# Tuning an antibody against a Vibrio cupin protein

The target was a cupin domain-containing protein from Vibrio, possibly just one domain of it, and the binder was an antibody Fv. The structures and binding effects described here, however plausible, were computed rather than measured.

Target sequence: MNLFYEADNHPWEYLGNGLKRKVVSLTKDLMAVHLCFDKGAVGAVYDHTVQEQIGYVVKGSFEVEVDGNKQILNAGDAFMAHRHLEKGAKSLEHDSVLLDLVNPH

Starting design: VH: EVQLVESGGGLVQPGGSLRLSCAASGFTIDGYEMHWVRQAPGKGLEWVASIFPGDGSTSYADSVKGRFTISADTSKNTAYLQMNSLRAEDTAVYYCARATLLFHGTYPTWGIDYWGQGTLVTVSS VL: DIQMTQSPSSLSASVGDRVTITCRASQSDSYNIAWYQQKPGKAPKLLIYSISTLLSGVPSRFSGSRSGTDFTLTISSLQPEDFATYYCQQDYSGIYTFGQGTKVEIK

The two are predicted to dock like this:
């Protein structure tokens, strides 16, 4: 039961296709994840899921598409995707990092 | 090796109470959802309750709300089900189960990946 | 009211047969579906989660799919060890609901 996240204590989990992640925090209804992207890598799979997502750009930049709307987001910018919306993110810079907040229920 | 061992089942009269225990080993429960799922003799599975011991949050099936309480003691690595105001329809094998985060792409979902062998509760006058 | 309507309740099949089992969700906007196998006297085992993703170690003859609110478990070529009862399960905002079960018996 650890209430604090210390990044150096958590190894990257490699997902393939230029993506890796670290779990930042976990509760029953909320997961926070760092997603790190190679330049040009595409993530945030279009799953048509029941989950909602908030993405916050920690580092670098992304071209983000939500429900057919594209926008370039830089560090400090964020997006929100309601359930069932199609979404995706493409990294525009090497080692771009997204903080991803997702409800696993 | 992950193991879940249920105990506390038995024969009880209607209106009575029982407390079930689920002792976990091979993992620490505070990172997982702990569940109770029951199966009446010759019948299908019925979800009863869940707890995420890491934040203490709980959920209940409508059929047991107000009568059953799920809890956990992380220092003993054990989940519990307090069953009050028992009825004949509560007669079942009660399984303890663990759910872990399973991923579809980058999206997590809780999935029940380990089950105990169950403990029988009989409610009969 | 959240319900999973599973059909058929039982079926008889021979080794090598293609078997399909269907669940219908009562909620049009929740599709977090899992499938479980249970053999007599044993606890259930998870086969498929998130509609179609096989749990590691589950044979590739098992598959899951969706058409609208109908969800299907398919066994492409039934093996002797697949004779069991199968359950679908929905997770809607942390409330779990199982289908009634389908018993797959040897013909």
């Amino acid at each position: 039961m650890n209430l604090f996240y210390e990044a150096d204590n958590h190894p990257w989990e490699y997902l393939g296709n230029g993506l890796k992640r670290k779990v930042v925090s976990l509760t029953k209804d909320l997961m926070a994840v760092h997603l790190c992207f190679d330049k040009g890598a595409v993530g945030a799979v279009y799953d048509h899921t029941v989950q909602e997502q908030i993405g916050y750009v920690v580092k670098g930049s992304f071209e983000v598409e939500v429900d057919g709307n594209k926008q370039i987001l830089n560090a400090g910018d964020a997006f929100m995707a309601h359930r069932h919306l199609e979404k995706g993110a493409k990294s525009l810079e090497h080692d771009s990092v997204l903080l991803d907040l997702v409800n696993p229920h | 090796e992950v193991q879940l061992v249920e105990s506390g089942g038995g024969l009880v009269q209607p209106g009575g109470s029982l407390r079930l225990s689920c002792a976990a080993s091979g993992f620490t429960i505070d990172g997982y959802e702990m569940h109770w799922v029951r199966q009446a003799p010759g019948k299908g599975l019925e979800w009863v309750a869940s707890i995420f011991p890491g934040d203490g949050s709980t959920s209940y099936a409508d059929s047991v709300k107000g009568r059953f309480t799920i809890s956990a003691d992380t220092s003993k690595n054990t989940a519990y089900l307090q069953m009050n105001s028992l009825r004949a329809e509560d007669t079942a094998v009660y399984y303890c189960a663990r759910a872990t985060l399973l991923f579809h792409g980058t999206y997590p979902t809780w999935g029940i990946d380990y089950w105990g062998q169950g403990t029988l509760v009989t409610v009969s006058s | 009211d959240i319900q999973m309507t599973q059909s058929p309740s039982s079926l008889s099949a021979s080794v090598g047969d293609r078997v399909t089992i269907t669940c219908r969700a009562s909620q049009s906007d929740s599709y977090n579906i899992a499938w479980y196998q249970q053999k007599p006297g044993k606890a259930p085992k998870l086969l498929i989660y998130s509609i179609s993703t096989l749990l590691s170690g589950v044979p590739s003859r098992f598959s899951g799919s969706r058409s609208g609110t109908d969800f299907t478990l398919t066994i492409s070529s039934l093996q002797p060890e697949d004779f069991a009862t199968y359950y679908c399960q929905q997770d809607y905002s942390g409330i779990y609901t199982f289908g009634q079960g389908t018993k797959v018996e040897i013909k």

H: and L: mark the antibody's heavy and light chains, each numbered sequentially, and unprefixed residues belong to the target.

At the start, CDR-H3 lay across a hydrophobic patch formed by Leu26, Met31, Val102 and Pro104. CDR-H2 met the loop carrying Lys28, CDR-L1 reached His84, and both chains gathered around the terminal His105. Each variant was built on the incumbent, the best design so far, and compared with it.

## 1. H:Phe103 and L:Asp29

The first variant changed H:phenylalanine 103 to leucine and L:aspartate 29 to tyrosine. The phenylalanine had rested against Arg21 and Met31, and the aspartate's backbone had hydrogen-bonded to His84. Predicted binding deteriorated. The variant could not be placed reliably on the target, leaving the cause open.

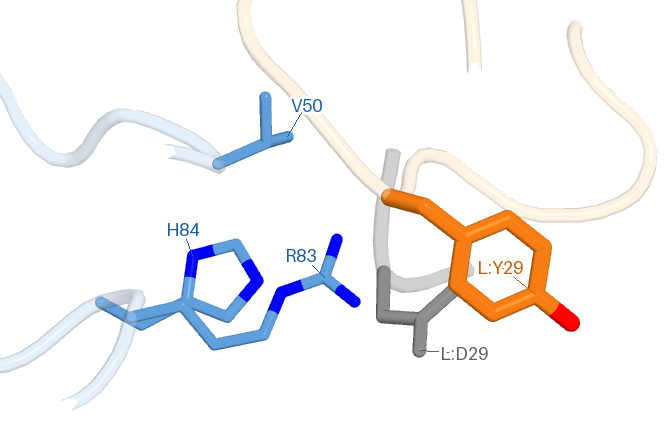
L:Asp29 to tyrosine, overlaid on the earlier pose near Val50, Arg83 and His84, with the old side chain gray, the new one orange and target residues blue. In every panel, a dashed line is a polar contact in that particular model; a bond that most other predictions lack is treated as absent in the text.

## 2. L:Ser30

The binder was altered by changing L:serine 30, which grazed Val50, to asparagine. Its modelled grip stayed about the same, and the incumbent remained. The asparagine found no lasting contact, suggesting that this side chain contributed little.

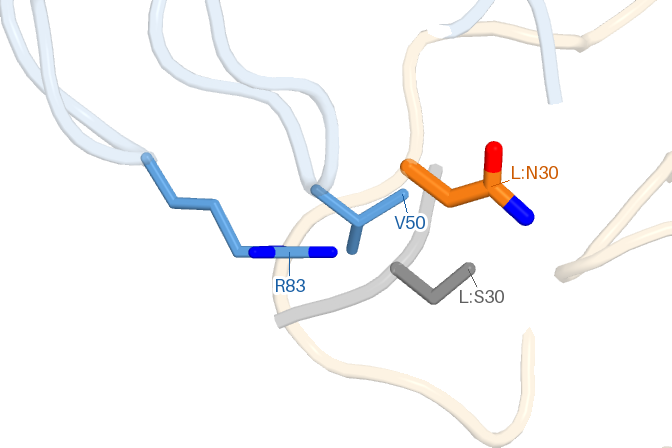
L:Ser30 to asparagine, beside Val50 and Arg83.

## 3. H:Phe52 and H:Pro53

Next came H:phenylalanine 52 to methionine and H:proline 53 to histidine. The aromatic ring had covered Leu26, Thr27 and Lys28, while the proline brushed Met1. The predicted association weakened. No dependable pose emerged, but losing either a flat packing surface or proline's backbone restraint could have unsettled CDR-H2.

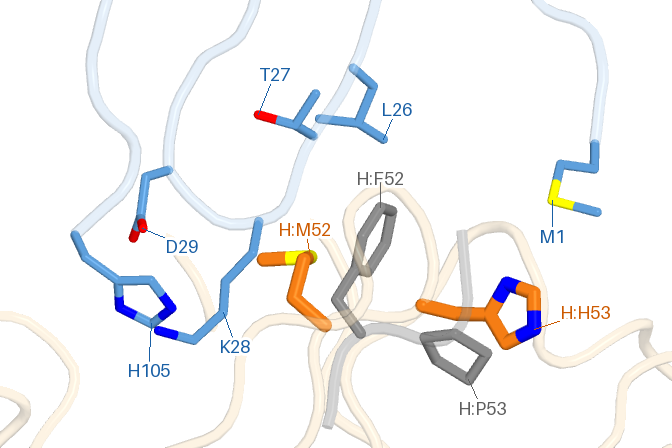
H:Phe52 to methionine and H:Pro53 to histidine, overlaid on the earlier pose near Met1, Leu26, Thr27 and Lys28.

## 4. H:Gly105 and L:Asp29

This variant examined H:glycine 105 to arginine, at the edge of Arg21, and L:aspartate 29 to glutamate, at the backbone bond to His84. Computed binding was diminished, and the pose was uncertain. Placing one arginine near another may have caused repulsion, although neither substitution was tested alone.

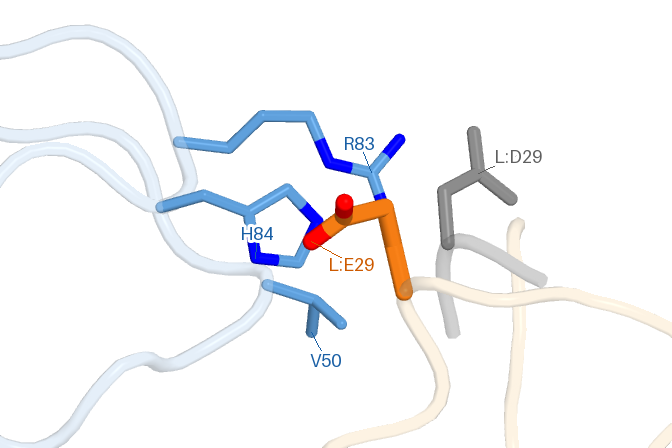
L:Asp29 to glutamate, overlaid on the earlier pose near Val50, Arg83 and His84.

## 5. H:Gly31, H:Tyr107 and L:Gly94

Here the substitutions were H:glycine 31 to tyrosine, H:tyrosine 107 to valine and L:glycine 94 to threonine. H:Tyr107 had hydrogen-bonded to Gln53 and Lys87. H:Gly31 had skimmed Leu26, and L:Gly94 had skimmed Lys28 and His105.

The variant was predicted to underperform the incumbent and lacked a trustworthy pose. Valine's side chain cannot hydrogen-bond, which may have mattered, as might bulk replacing the glycines.

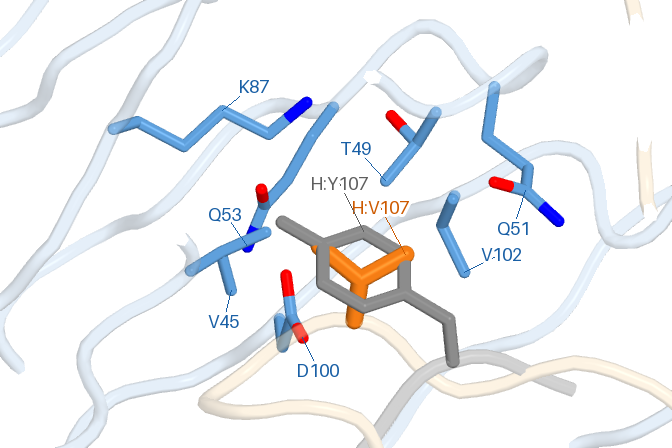
H:Tyr107 to valine, with Gln51, Gln53 and Lys87 among its neighbours.

## 6. H:Ser57 and L:Ser93

This variant changed H:serine 57 to lysine and L:serine 93 to tyrosine. The serines had only glanced off Lys28 and His105, respectively. Predicted binding improved, and the variant became the incumbent.

H:Lys57 lay along Lys28, and L:Tyr93 leaned against Arg83. Lys28 also gained a salt bridge with H:Glu33 and a hydrogen bond with H:Ser50. The longer side chains probably engaged surface the serines could hardly reach.

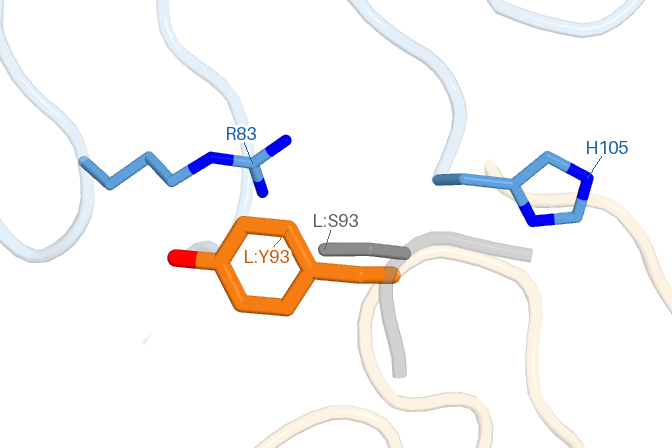
L:Ser93 to tyrosine, near Arg83 and His105.

## 7. H:Phe103

The binder was altered by changing H:phenylalanine 103, which sat against Arg21 and Met31, to tryptophan. Its computed grip was essentially unchanged, so phenylalanine stayed.

The larger ring additionally reached Val23. Elsewhere, the H:Gly105 backbone bonded to Arg21, and L:Tyr31 engaged Arg83 and the His105 backbone. Tryptophan appeared to fit, but extra contacts did not guarantee a better prediction.

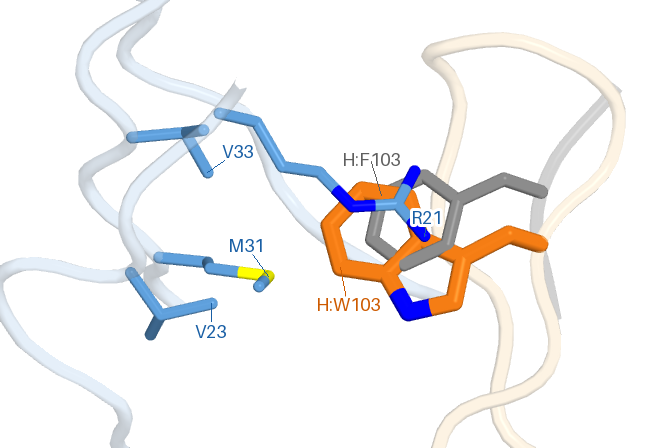
H:Phe103 to tryptophan, beside Arg21, Val23, Met31 and Val33.

## 8. H:Phe52 and H:Leu101

The next pair was H:phenylalanine 52 to glutamate and H:leucine 101 to isoleucine. Both originals touched Leu26, with the ring also covering Thr27 and Lys28 and the leucine meeting Met31. The modelled association deteriorated sharply, and no reliable pose was found. Glutamate was the likelier cause, since burying a charge against leucine is costly.

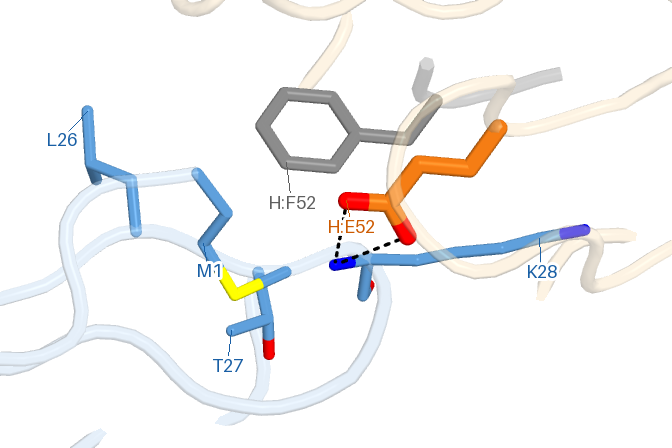
H:Phe52 to glutamate, near Met1, Leu26, Thr27 and Lys28.

## 9. H:Gly31 and H:Gly54

This variant examined H:glycine 31 to valine and H:glycine 54 to tyrosine, at positions in faint contact with Leu26 and Met1, respectively. Predicted binding was greatly diminished. The pose was too uncertain to show why, though glycine permits tight turns and close approaches that larger residues can obstruct.

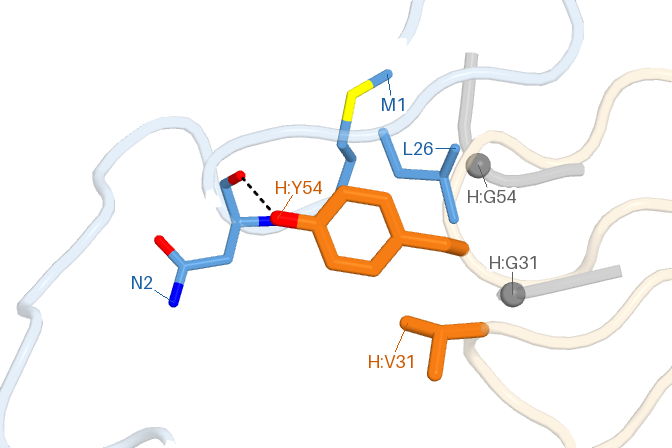
H:Gly54 to tyrosine and H:Gly31 to valine, near Met1, Asn2 and Leu26.

## 10. H:Leu101 and L:Asn32

Here H:leucine 101 to isoleucine was paired with L:asparagine 32 to alanine. The leucine had contacted Leu26 and Met31, and the asparagine had brushed Val50. The variant was expected to outbind the incumbent and replaced it.

H:Ile101 touched Pro104 as well as Leu26 and Met31, while L:Ala32 remained marginal. Isoleucine's branching may have fitted the hydrophobic patch better, though the credit could not be divided. Its presence here also pointed to glutamate as the problem in variant 8.

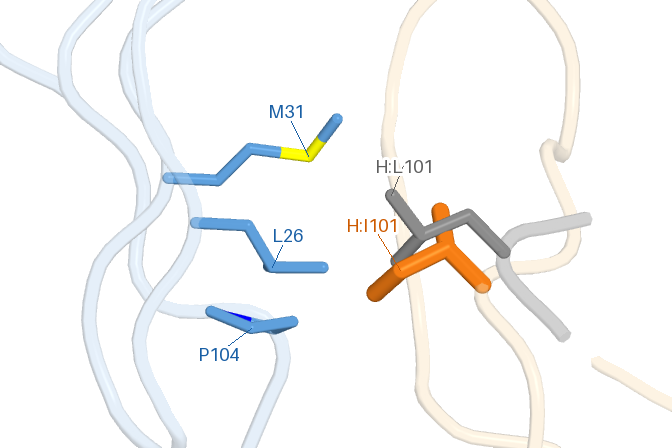
H:Leu101 to isoleucine, among Leu26, Met31 and Pro104.

## 11. H:Lys57 and H:Thr109

This variant changed H:lysine 57 to serine and H:threonine 109 to valine. The lysine lay against Lys28 and by now formed a salt bridge with Asp29, while the threonine hydrogen-bonded to the Pro104 backbone. Computed binding deteriorated.

Serine still touched Lys28 but lost the bridge, and valine, lacking a hydroxyl, merely grazed Gln51 and Pro104. Lys28 gained a bond to H:Ser59 but lost H:Glu33 and H:Ser50. The net loss of polar pairing probably hurt.

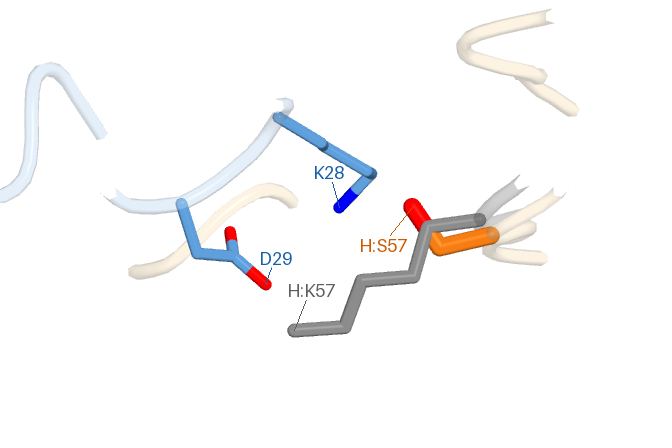
H:Lys57 to serine, beside Lys28 and Asp29.

## 12. H:Phe103 and H:Gly105

The binder was altered by changing H:phenylalanine 103 to leucine and H:glycine 105 to arginine. The ring had contacted Arg21 and Met31, and the glycine had just reached Arg21. The predicted grip loosened greatly, with no credible pose. Both substitutions had appeared in earlier losing variants, but never alone, so either could have been responsible.

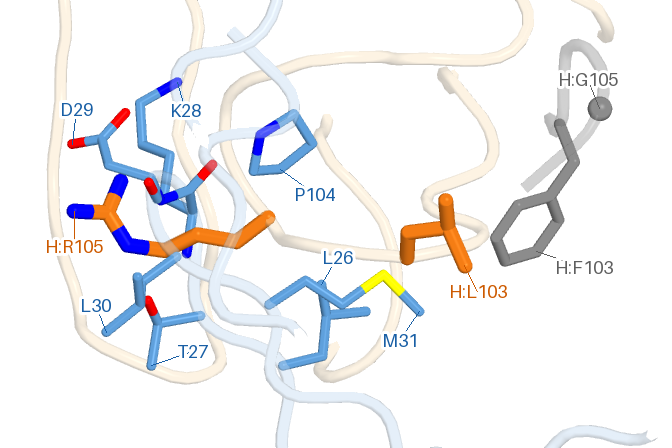
H:Phe103 to leucine and H:Gly105 to arginine, overlaid on the earlier pose with Leu26, Met31 and Pro104 among the residues drawn.

## 13. H:Phe103, H:Tyr107 and L:Ser50

This variant combined H:phenylalanine 103 to tryptophan, H:tyrosine 107 to aspartate and L:serine 50 to glycine. The phenylalanine met Arg21 and Met31, and the serine grazed His48. The tyrosine lay against Tyr46, Gln51 and Lys87 and hydrogen-bonded to Gln53. The modelled association improved, and all three substitutions were kept.

H:Trp103 extended to Val23 and Val33, and H:Asp107 touched Gln51 and formed a salt bridge with Lys87. L:Gly50 held no consistent contact, and the H:Lys57 bridge to Asp29 dropped out. Since tryptophan alone had been neutral earlier, the new charge pair was a plausible, unproven source of the gain.

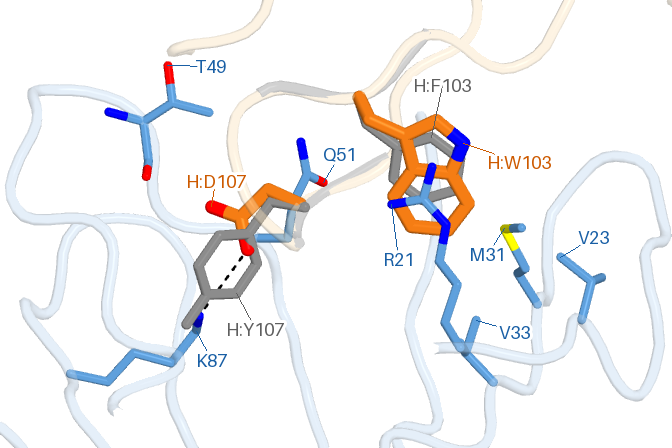
H:Tyr107 to aspartate and H:Phe103 to tryptophan, with Arg21, Val23, Met31, Val33, Gln51 and Lys87.

## 14. L:Tyr31

The substitution examined here was L:tyrosine 31 to serine, replacing a ring that rested against His48 and His84. Predicted binding was enhanced, giving a new incumbent.

The serine contacted Arg83. H:His104 settled against His48 and Val50, and H:Glu33 against His105, while L:Asp29 let go of His84. Removing the bulky ring may have let CDR-H3 sit closer.

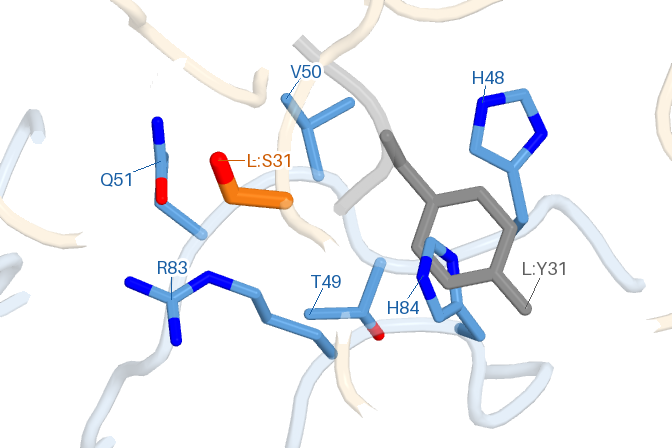
L:Tyr31 to serine, near His48, Val50, Arg83 and His84.

## 15. H:Lys57

This variant changed only H:lysine 57 to serine. The lysine lay along Lys28 and had regained its salt bridge with Asp29. The variant was predicted to fall far short of the incumbent.

As in variant 11, serine kept touching Lys28, but the Asp29 bridge vanished and Lys28 traded H:Glu33 and H:Ser50 for H:Ser59. The lysine therefore seemed to support a whole polar network beyond its own charge pair.

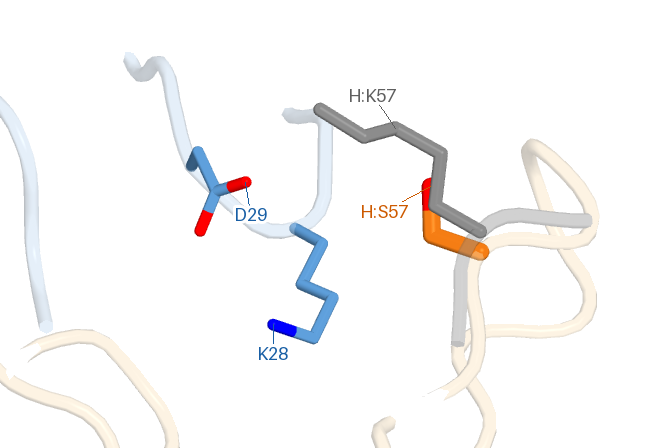
H:Lys57 to serine, with Lys28 and Asp29.

## 16. H:Phe52, H:Gly54 and H:Thr106

The substitutions were H:phenylalanine 52 to tryptophan, H:glycine 54 to serine and H:threonine 106 to valine. The originals had covered Leu26 through Lys28, brushed Met1 and contacted Leu35, respectively. Computed binding deteriorated severely.

Valine retained Leu35 and serine still brushed Met1, but tryptophan only skimmed Met1 and Leu26. Hydrogen bonds from H:Glu33 to His105 and from H:Asp55 to the Lys28 backbone disappeared. The larger ring may have displaced CDR-H2.

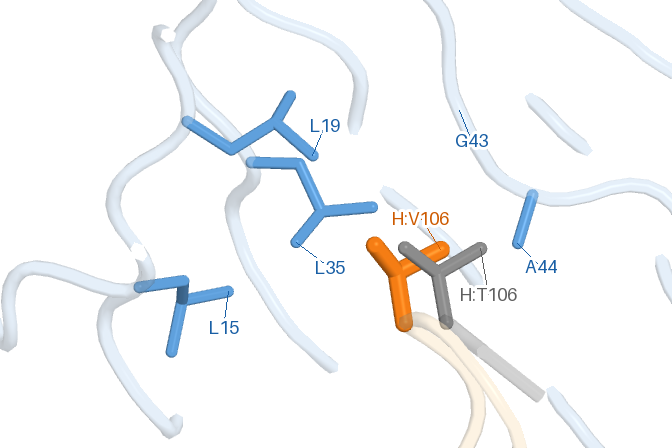
H:Thr106 to valine, near Leu15, Leu19 and Leu35.

## 17. H:Glu33 and H:Gly54

The binder was altered by changing H:glutamate 33 to tryptophan and H:glycine 54 to aspartate. The glutamate had linked Lys28 and His105 through a salt bridge and a hydrogen bond, while the glycine grazed Met1. The modelled grip loosened dramatically.

Tryptophan touched Lys28 and His105 without either polar bond, and aspartate found no stable partner. H:Phe52 also slipped off Leu26 and Thr27. Bulk seemed a poor replacement for matched charge, although the aspartate may have shared the blame.

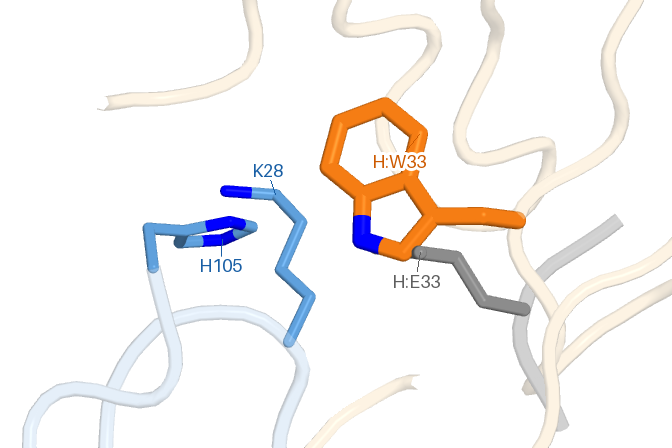
H:Glu33 to tryptophan, beside Lys28 and His105.

## 18. H:Gly54

This variant changed H:glycine 54, in slight contact with Met1, to serine. The predicted association weakened. Serine grazed Met1 just as glycine had, and H:Glu33 no longer packed against His105. These contacts explained little, but the turn may have needed glycine's backbone freedom, consistent with every variant that replaced it faring worse.

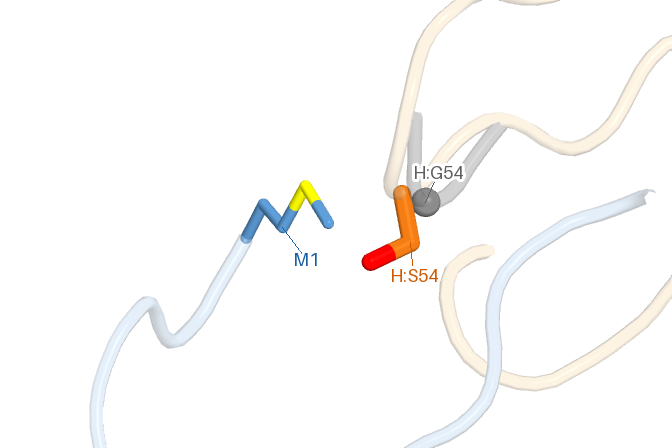
H:Gly54 to serine, beside Met1.

## What this target wants from a binder

Variant 14 was the best design overall, with a confidently modelled interface and far better predicted binding than the start. It carried H:Lys57, H:Ile101, H:Trp103, H:Asp107, L:Ser31, L:Ala32, L:Gly50 and L:Tyr93.

Final design: VH: EVQLVESGGGLVQPGGSLRLSCAASGFTIDGYEMHWVRQAPGKGLEWVASIFPGDGKTSYADSVKGRFTISADTSKNTAYLQMNSLRAEDTAVYYCARATILWHGTDPTWGIDYWGQGTLVTVSS VL: DIQMTQSPSSLSASVGDRVTITCRASQSDSSAIAWYQQKPGKAPKLLIYGISTLLSGVPSRFSGSRSGTDFTLTISSLQPEDFATYYCQQDYYGIYTFGQGTKVEIK

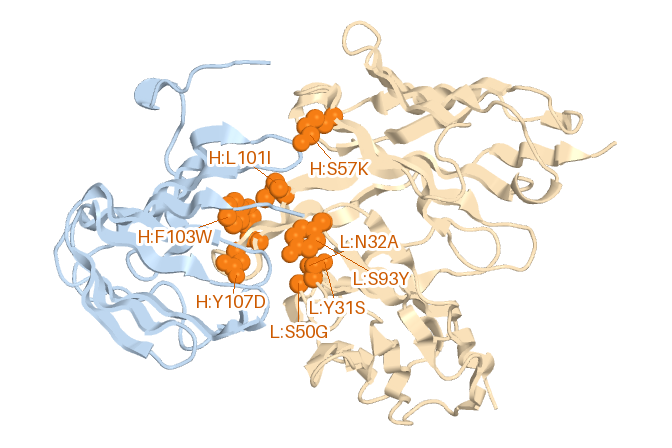
The final complex, with the target pale blue, the binder pale orange and side chains that differ from the start as orange spheres.

The predictions favored hydrophobic cover for Leu26, Met31 and Pro104, supplied between them by H:Phe52, H:Ile101, H:Pro108 and H:Trp110, with an aromatic ring at H:103 facing Arg21 and its neighbours. Around that core they favored matched charges: H:Glu33 with Lys28, H:Lys57 with Asp29 and H:Asp107 with Lys87. His105 was held by H:Glu33, H:Trp110, L:Asp91 and L:Tyr96, while H:Thr109 bonded to the Pro104 backbone and L:Tyr93 rested against Arg83.

The clearest evidence, from single substitutions, favored lysine at H:57, glycine at H:54 and a small residue at L:31. Less certainly, because these changes came in combinations, the predictions argued against replacing H:Phe52 or H:Glu33, enlarging H:Gly31, or placing leucine at H:103 or arginine at H:105.